Q: What are the two sequences?

A: The target is the putative HTH-type transcriptional regulator YybR, or possibly one domain of it: MTVAETKVKAAREREEACLTPCPIERGMRIIGGKWKGSILWHLQDGPMRFNELTRQLGGASKKMVDQRLKEMEQQGLVSRHVLSTRPIAVAYEITEFGRSSLAVLDQLRAWAEQHQL

The starting binder is a nanobody, numbered sequentially rather than by an antibody scheme: DVQLVESGGGLVQPGGSLRLSCAASGRTISRNAVGWFRQAPGKAREFVVAILSNVVANDAVSLEGRFTISRDNAKNTVYLQINSLRPEDTAVYYCASSTRNTLEGIGEEGAYDYWGQGTLVTVSS

Computed backbone of the complex, before any changes:
Amino acid sequence: MTVAETKVKAAREREEACLTPCPIERGMRIIGGKWKGSILWHLQDGPMRFNELTRQLGGASKKMVDQRLKEMEQQGLVSRHVLSTRPIAVAYEITEFGRSSLAVLDQLRAWAEQHQL
Amino acid sequence: DVQLVESGGGLVQPGGSLRLSCAASGRTISRNAVGWFRQAPGKAREFVVAILSNVVANDAVSLEGRFTISRDNAKNTVYLQINSLRPEDTAVYYCASSTRNTLEGIGEEGAYDYWGQGTLVTVSS
């Protein structure tokens, strides 16, 4: 294989890998956006009740957290558990899939801290 | 492996209180689900309450808030506080621990890998 043929093959492979959507974009559609990363991070050490999770997030309304948790449940990142019905209490738990993203989130946290974002 | 030893059972009058202890050895259980079960004479063993992390799961219909689970991680021990005791609370109380770190199935005996020998609570009639 000539040098010219090698360059053409490599350029085509990069173009094909990013056609639509790139793996980075697919990943960001799952774990990106407001509150999702923080929710996963707070759940890494065990389940949390909805009200406790909302308090830990600081500045998030209960409505917004509820909406994110519904999305995350549908995406398989967390599971929802009813603890009691009198009074009604709900807890959320990170799934194996959700836990698999924690290494990426830890690197993002470190980068954000390093640059004071 | 973990070994679980319950203590604190005994004879009590109706309306009294008891605190049962479940001491673990061999491994720390601070990150594990720990549950309390009970078995009255002639009856199937039934779920009472469990704790995982800071989350408590119980059978609220049967317990009316009389049973409180707590954990002392420094002593590797879980407690069951039983208040307003009634004759129908007479049973052998078992502590159990799971190696699964999930709320799924936490009220089912099959979720628990390690069991204590039980402690008898008798409420006089």

Q: Where is the site?

A: It spans the target's Asp45 to Arg49 loop and strand residues His81 to Ser84, Ala91 and Glu93. In the binder, Arg31 of CDR1 forms a salt bridge with target Asp45. CDR2's Leu52, Ser53 and Val55 rest on target Pro47, with Val55 also reaching Met48, Leu83 and Ala91. In CDR3, Thr102 and the Leu103 backbone hydrogen-bond to target Glu93, while Leu103 lies against target Pro47 and His81.

All structures and binding outcomes here come from computation, not experiment. Each variant mutates the incumbent, the best binder so far, and is compared with it.

Q: What happens with Ser53Gly, Asn101Thr and Thr102Val?

A: Predicted affinity decreases sharply, and no reliable binding pose emerges. Ser53 touches target Pro47 in the incumbent, and Asn101 grazes target Glu93. Valine lacks the hydroxyl that lets Thr102 bond to Glu93, a plausible cost, though the three mutations cannot be separated.

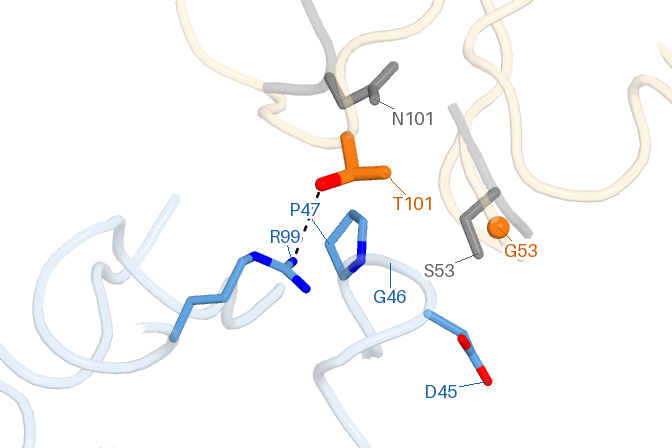
Ser53Gly and Asn101Thr near target Asp45, Gly46 and Pro47, with old side chains gray, new ones orange and target residues blue. The close-ups each come from a single predicted structure, whose polar contacts are dashed; the description keeps to bonds found in a majority of the models.

Q: And Gly107His with Asp113Asn, both in CDR3?

A: Predicted affinity increases, making this the incumbent. Gly107 has no stable contact, whereas histidine leans on target Leu83 and hydrogen-bonds to its backbone. Binder Ala57 and Leu103 also gain contact with Leu83. Position 113 makes no lasting contact either way, so histidine is the likelier contributor, although it is not tested alone.

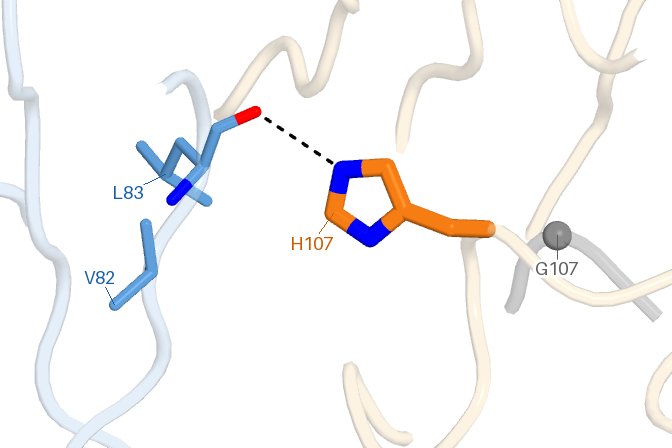
Gly107His beside target Val82 and Leu83.

Q: What about Leu52Arg with Thr102Val?

A: The pair is predicted to be very damaging, and the model cannot place the binder with confidence. A charge replaces the leucine against target Pro47, and the hydroxyl facing target Glu93 disappears. Either could be responsible.

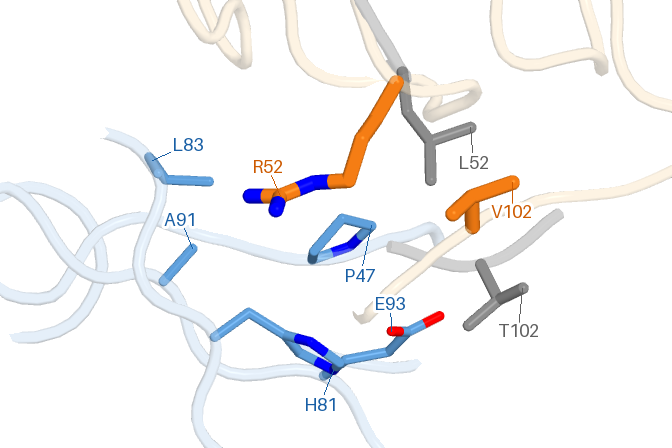
Leu52Arg and Thr102Val laid onto the incumbent's pose, near target Pro47 and Glu93.

Q: How do Leu52Asp, Val55Leu and Val56Gly fare?

A: Predicted affinity decreases steeply, leaving no trustworthy pose. In the incumbent, Val55 covers target Pro47, Met48 and Leu83, and Val56 only brushes Leu83. Aspartate at 52 may be costly to bury against proline's nonpolar ring, but no mutation is isolated.

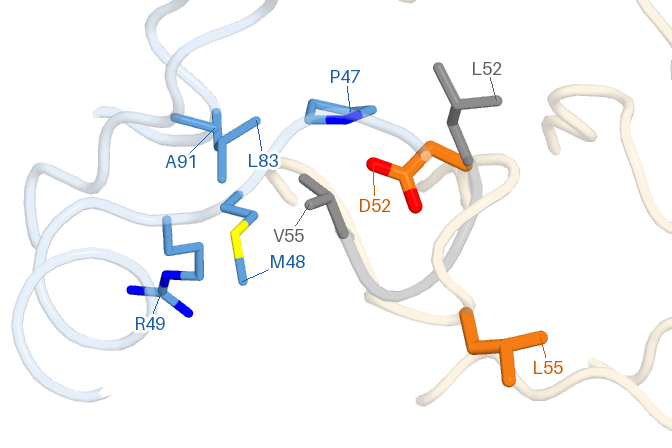
Val55Leu and Leu52Asp laid onto the incumbent's pose, near target Pro47, Met48 and Leu83.

Q: And Leu52Lys with Glu104Met?

A: This variant is predicted to be severely damaging, again without a dependable pose. Glu104 only skims target His81 and Glu93, so suspicion falls more on placing another charge at 52, opposite target Pro47.

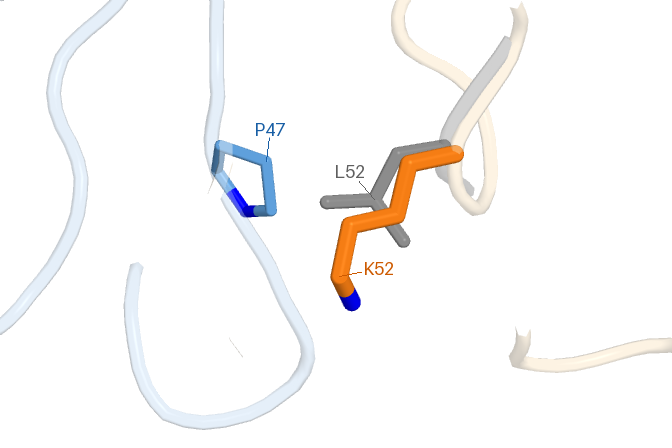
Leu52Lys laid onto the incumbent's pose, beside target Pro47.

Q: What do Leu52Gly and Leu103Ile do?

A: Predicted affinity decreases. Glycine gives up the contact with target Pro47. Isoleucine keeps leucine's contacts with target Pro47 and His81 and the backbone bond to Glu93, but loses Leu83. Both mutations thin the nonpolar interface, which probably explains the decline.

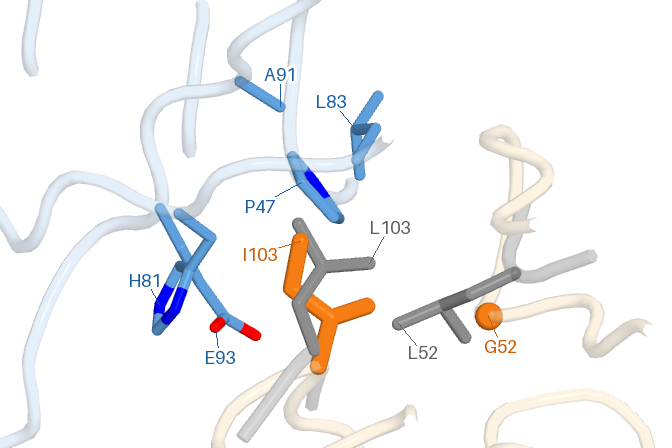
Leu103Ile and Leu52Gly among target Pro47, His81, Leu83 and Glu93.

Q: What about Asn58Asp with Leu103Arg?

A: A large decrease in affinity is predicted, with no credible pose. CDR2's Asn58 bonds backbone to backbone with target Leu83, which aspartate could in principle also do. Arginine seems the greater disruption, bringing a long, charged chain where leucine nestles among target Pro47, His81 and Leu83.

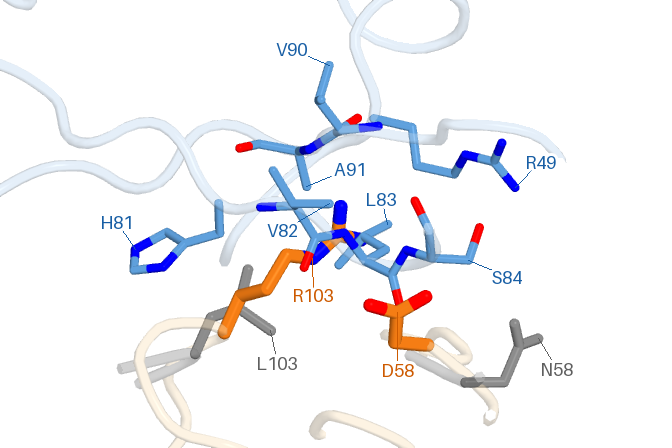
Leu103Arg and Asn58Asp laid onto the incumbent's pose, near target Arg49, His81 and Leu83.

Q: And Ser53Phe, Val55Phe and Leu103Gln?

A: Together they are predicted to be highly damaging, and the binder's placement becomes uncertain. Ser53 only grazes target Asp45 to Pro47 in this incumbent. Rings at 53 and 55 might crowd that loop, while glutamine makes the contact at 103 polar. Their shares are unknown.

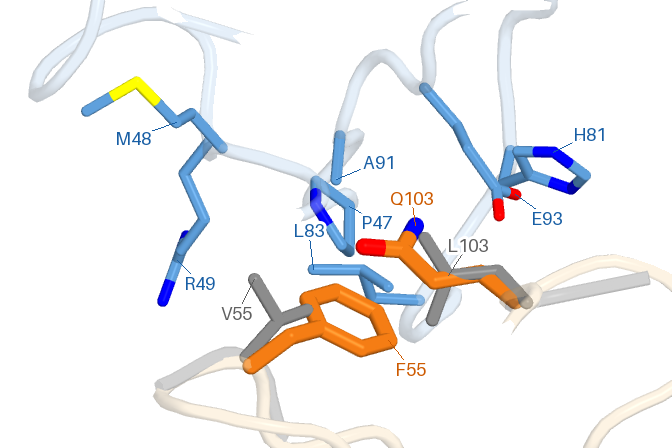
Val55Phe and Leu103Gln laid onto the incumbent's pose, near target Pro47, His81 and Leu83.

Q: How does Ser53Arg with Leu103Tyr turn out?

A: Predicted affinity decreases greatly, and no convincing pose remains. Both side chains grow, one beside the target's loop and the other amid target Pro47, His81 and Leu83, so crowding at either is possible.

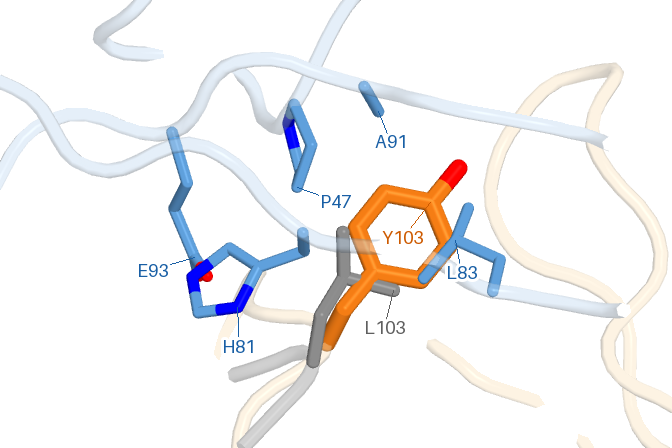
Leu103Tyr near target Pro47, His81, Leu83 and Glu93.

Q: What does Val55Leu do alone?

A: It is predicted to be advantageous and joins the incumbent. Leucine retains target Pro47 and Leu83 and trades Met48 for Arg49, and its longer reach may fill this surface better. Binder Asn101 gains a hydrogen bond to the target Asp45 backbone. The gain comes despite binder Ala57 losing target Leu83, Val61 losing target Arg86, and His107 losing its bond to Leu83. The earlier decrease involving Val55Leu therefore probably arose from its companions.

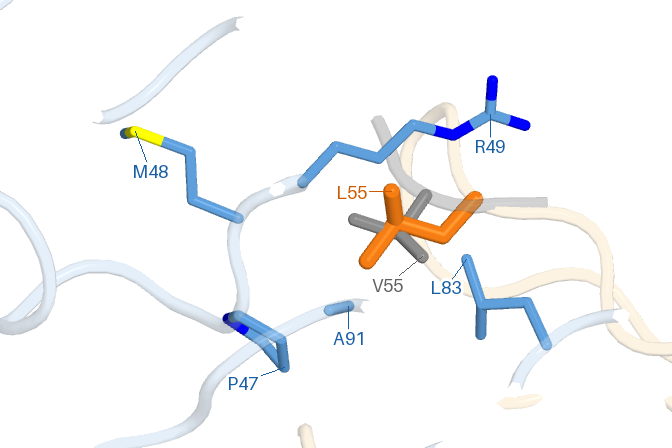
Val55Leu among target Pro47, Met48, Arg49 and Leu83.

Q: And Ser53Gly, Asn58Glu and Ala111Gly?

A: Predicted affinity increases, and all three carry forward. The contacts do not explain why: position 53 and CDR3's 111 have no persistent target contact before or after, and Glu58 keeps the backbone bond to target Leu83. Glycine at 53 is evidently acceptable in this background.

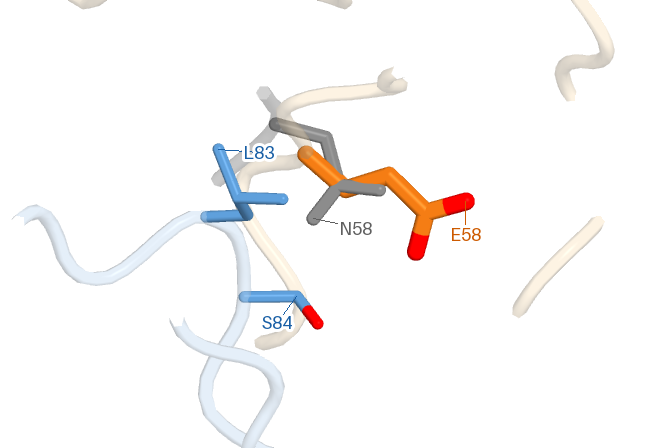
Asn58Glu beside target Leu83 and Ser84.

Q: What about Arg31Gln with Thr102Glu?

A: The combination is predicted to be strongly damaging. Arg31, which by now hydrogen-bonds to the target Asp45 backbone, gives way to a glutamine with no stable contact. Glu102 touches target Glu93 without threonine's hydrogen bond, bringing like charges together. Both changes may contribute.

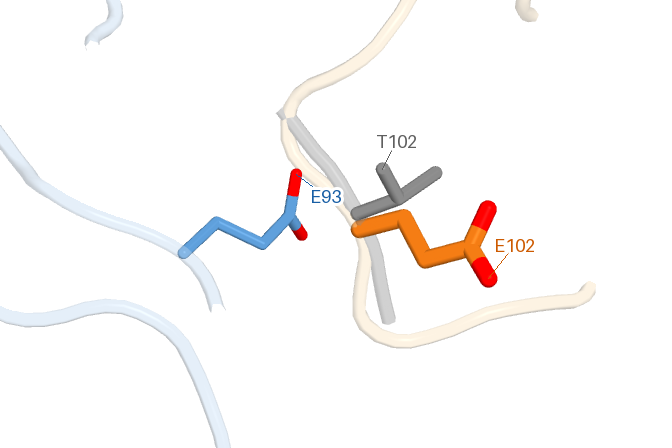
Thr102Glu beside target Glu93.

Q: And Glu104Tyr?

A: It is predicted to be tolerated, with affinity about unchanged, so the incumbent stays. Either side chain only brushes target His81 and Glu93, suggesting a peripheral position. A new salt bridge between binder Arg100 and target Glu96 brings no net benefit.

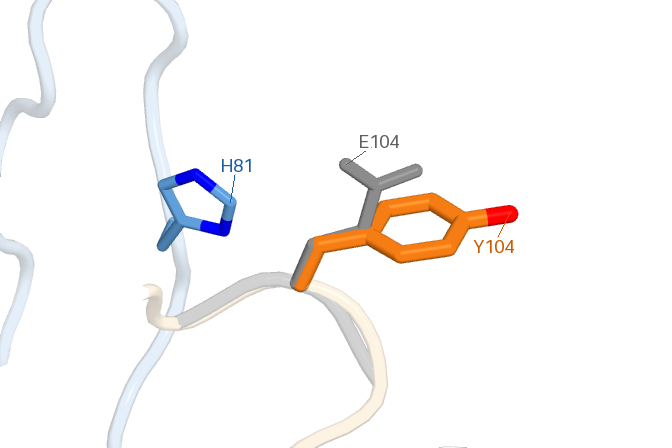
Glu104Tyr beside target His81.

Q: What happens with Leu55Gln?

A: Predicted affinity decreases. Glutamine hydrogen-bonds to target Arg49 and the Pro47 backbone and still touches Leu83. However, binder Leu52 loses target Pro47, and Asn101 loses its bond to target Asp45. The new bonds apparently do not repay those losses and the cost of taking a polar group out of water.

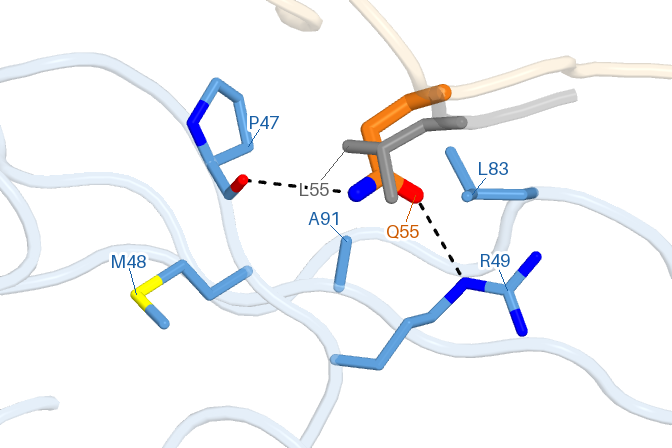
Leu55Gln among target Pro47, Arg49 and Leu83.

Q: What about Leu103Tyr by itself?

A: This mutation is predicted to be very damaging on its own, yielding no reliable pose. The space leucine occupies between target Pro47, His81 and Leu83 may not accept a large ring with a polar tip.

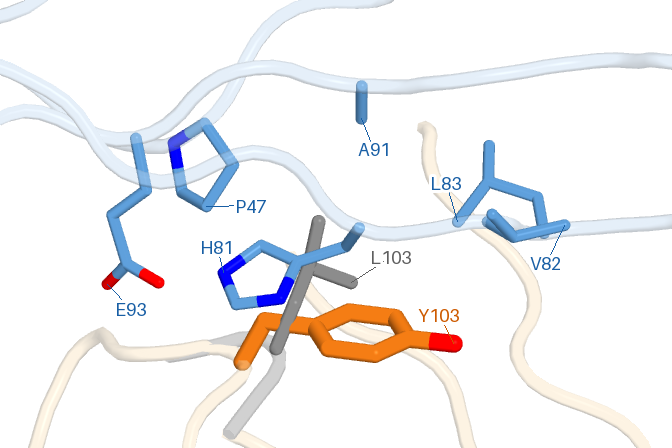
Leu103Tyr among target Pro47, His81, Val82 and Leu83.

Q: And Leu103Phe?

A: Predicted affinity decreases markedly. Phenylalanine keeps leucine's contacts with target Pro47, His81 and Leu83 and the backbone bond to Glu93, so the contacts alone offer no explanation. Tyrosine's hydroxyl is unlikely to be the whole problem; a flat, rigid ring may simply fit poorly.

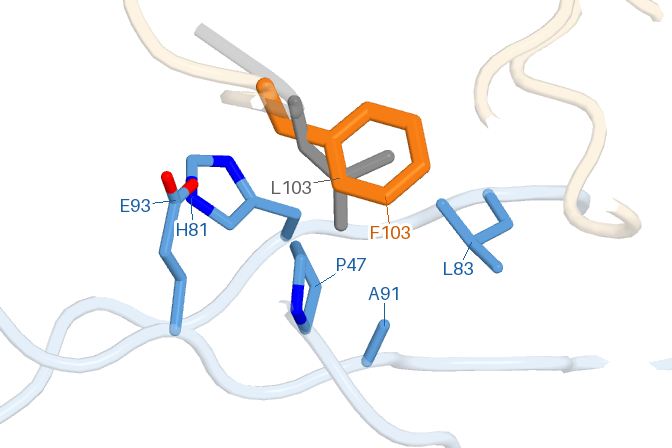
Leu103Phe among target Pro47, His81, Leu83 and Glu93.

Q: And Leu103Trp?

A: Predicted affinity decreases drastically, with no well-defined pose. Tryptophan is bulkier still, consistent with a space between target Pro47, His81 and Leu83 that suits leucine's size and shape.

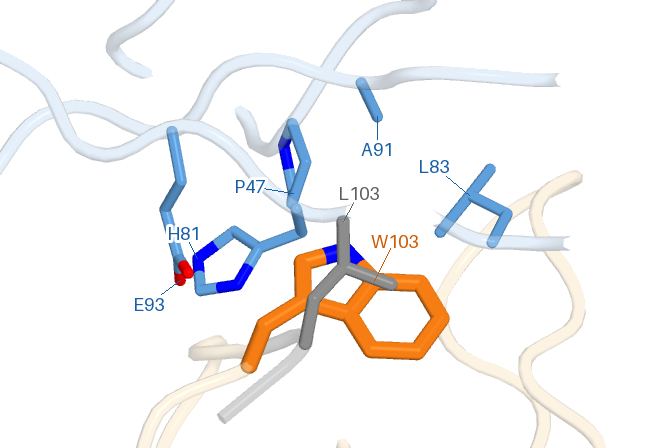
Leu103Trp among target Pro47, His81, Leu83 and Glu93.

Q: Which design is best overall?

A: The one carrying Ser53Gly, Val55Leu, Asn58Glu, Gly107His, Ala111Gly and Asp113Asn. Its predicted affinity is far above the starting binder's, though the modelled interface is only moderately confident.

Its sequence is: DVQLVESGGGLVQPGGSLRLSCAASGRTISRNAVGWFRQAPGKAREFVVAILGNLVAEDAVSLEGRFTISRDNAKNTVYLQINSLRPEDTAVYYCASSTRNTLEGIHEEGGYNYWGQGTLVTVSS

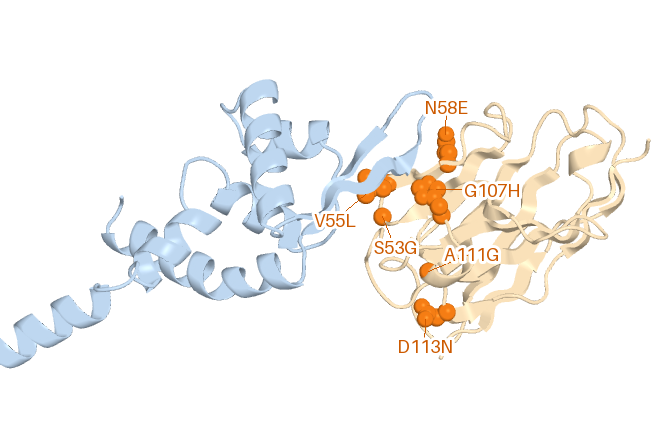
The whole final complex, with the target pale blue, the binder pale orange and side chains that differ from the start as orange spheres.

Q: What does this target want from a binder?

A: The predictions favor aliphatic side chains around target Pro47 and Leu83, supplied by binder leucines 52, 55 and 103. Leucine beats valine and glutamine at 55, and every aromatic at 103. The case for Leu52 is less direct, since its replacements always come with other mutations.

Around that core, the favored design hydrogen-bonds to the target Asp45 backbone through Arg31 and Asn101, to target Glu93 through Thr102 and the Leu103 backbone, and to the target Leu83 backbone through the backbone of residue 58. Position 104 looks more permissive.

The predictions argue against rings at 103 and against trading the leucine at 55 for hydrogen bonds. More tentatively, they disfavor charges at 52 or 103, glycine at 52, bulk at 53, and losing Arg31 or the Thr102 hydroxyl.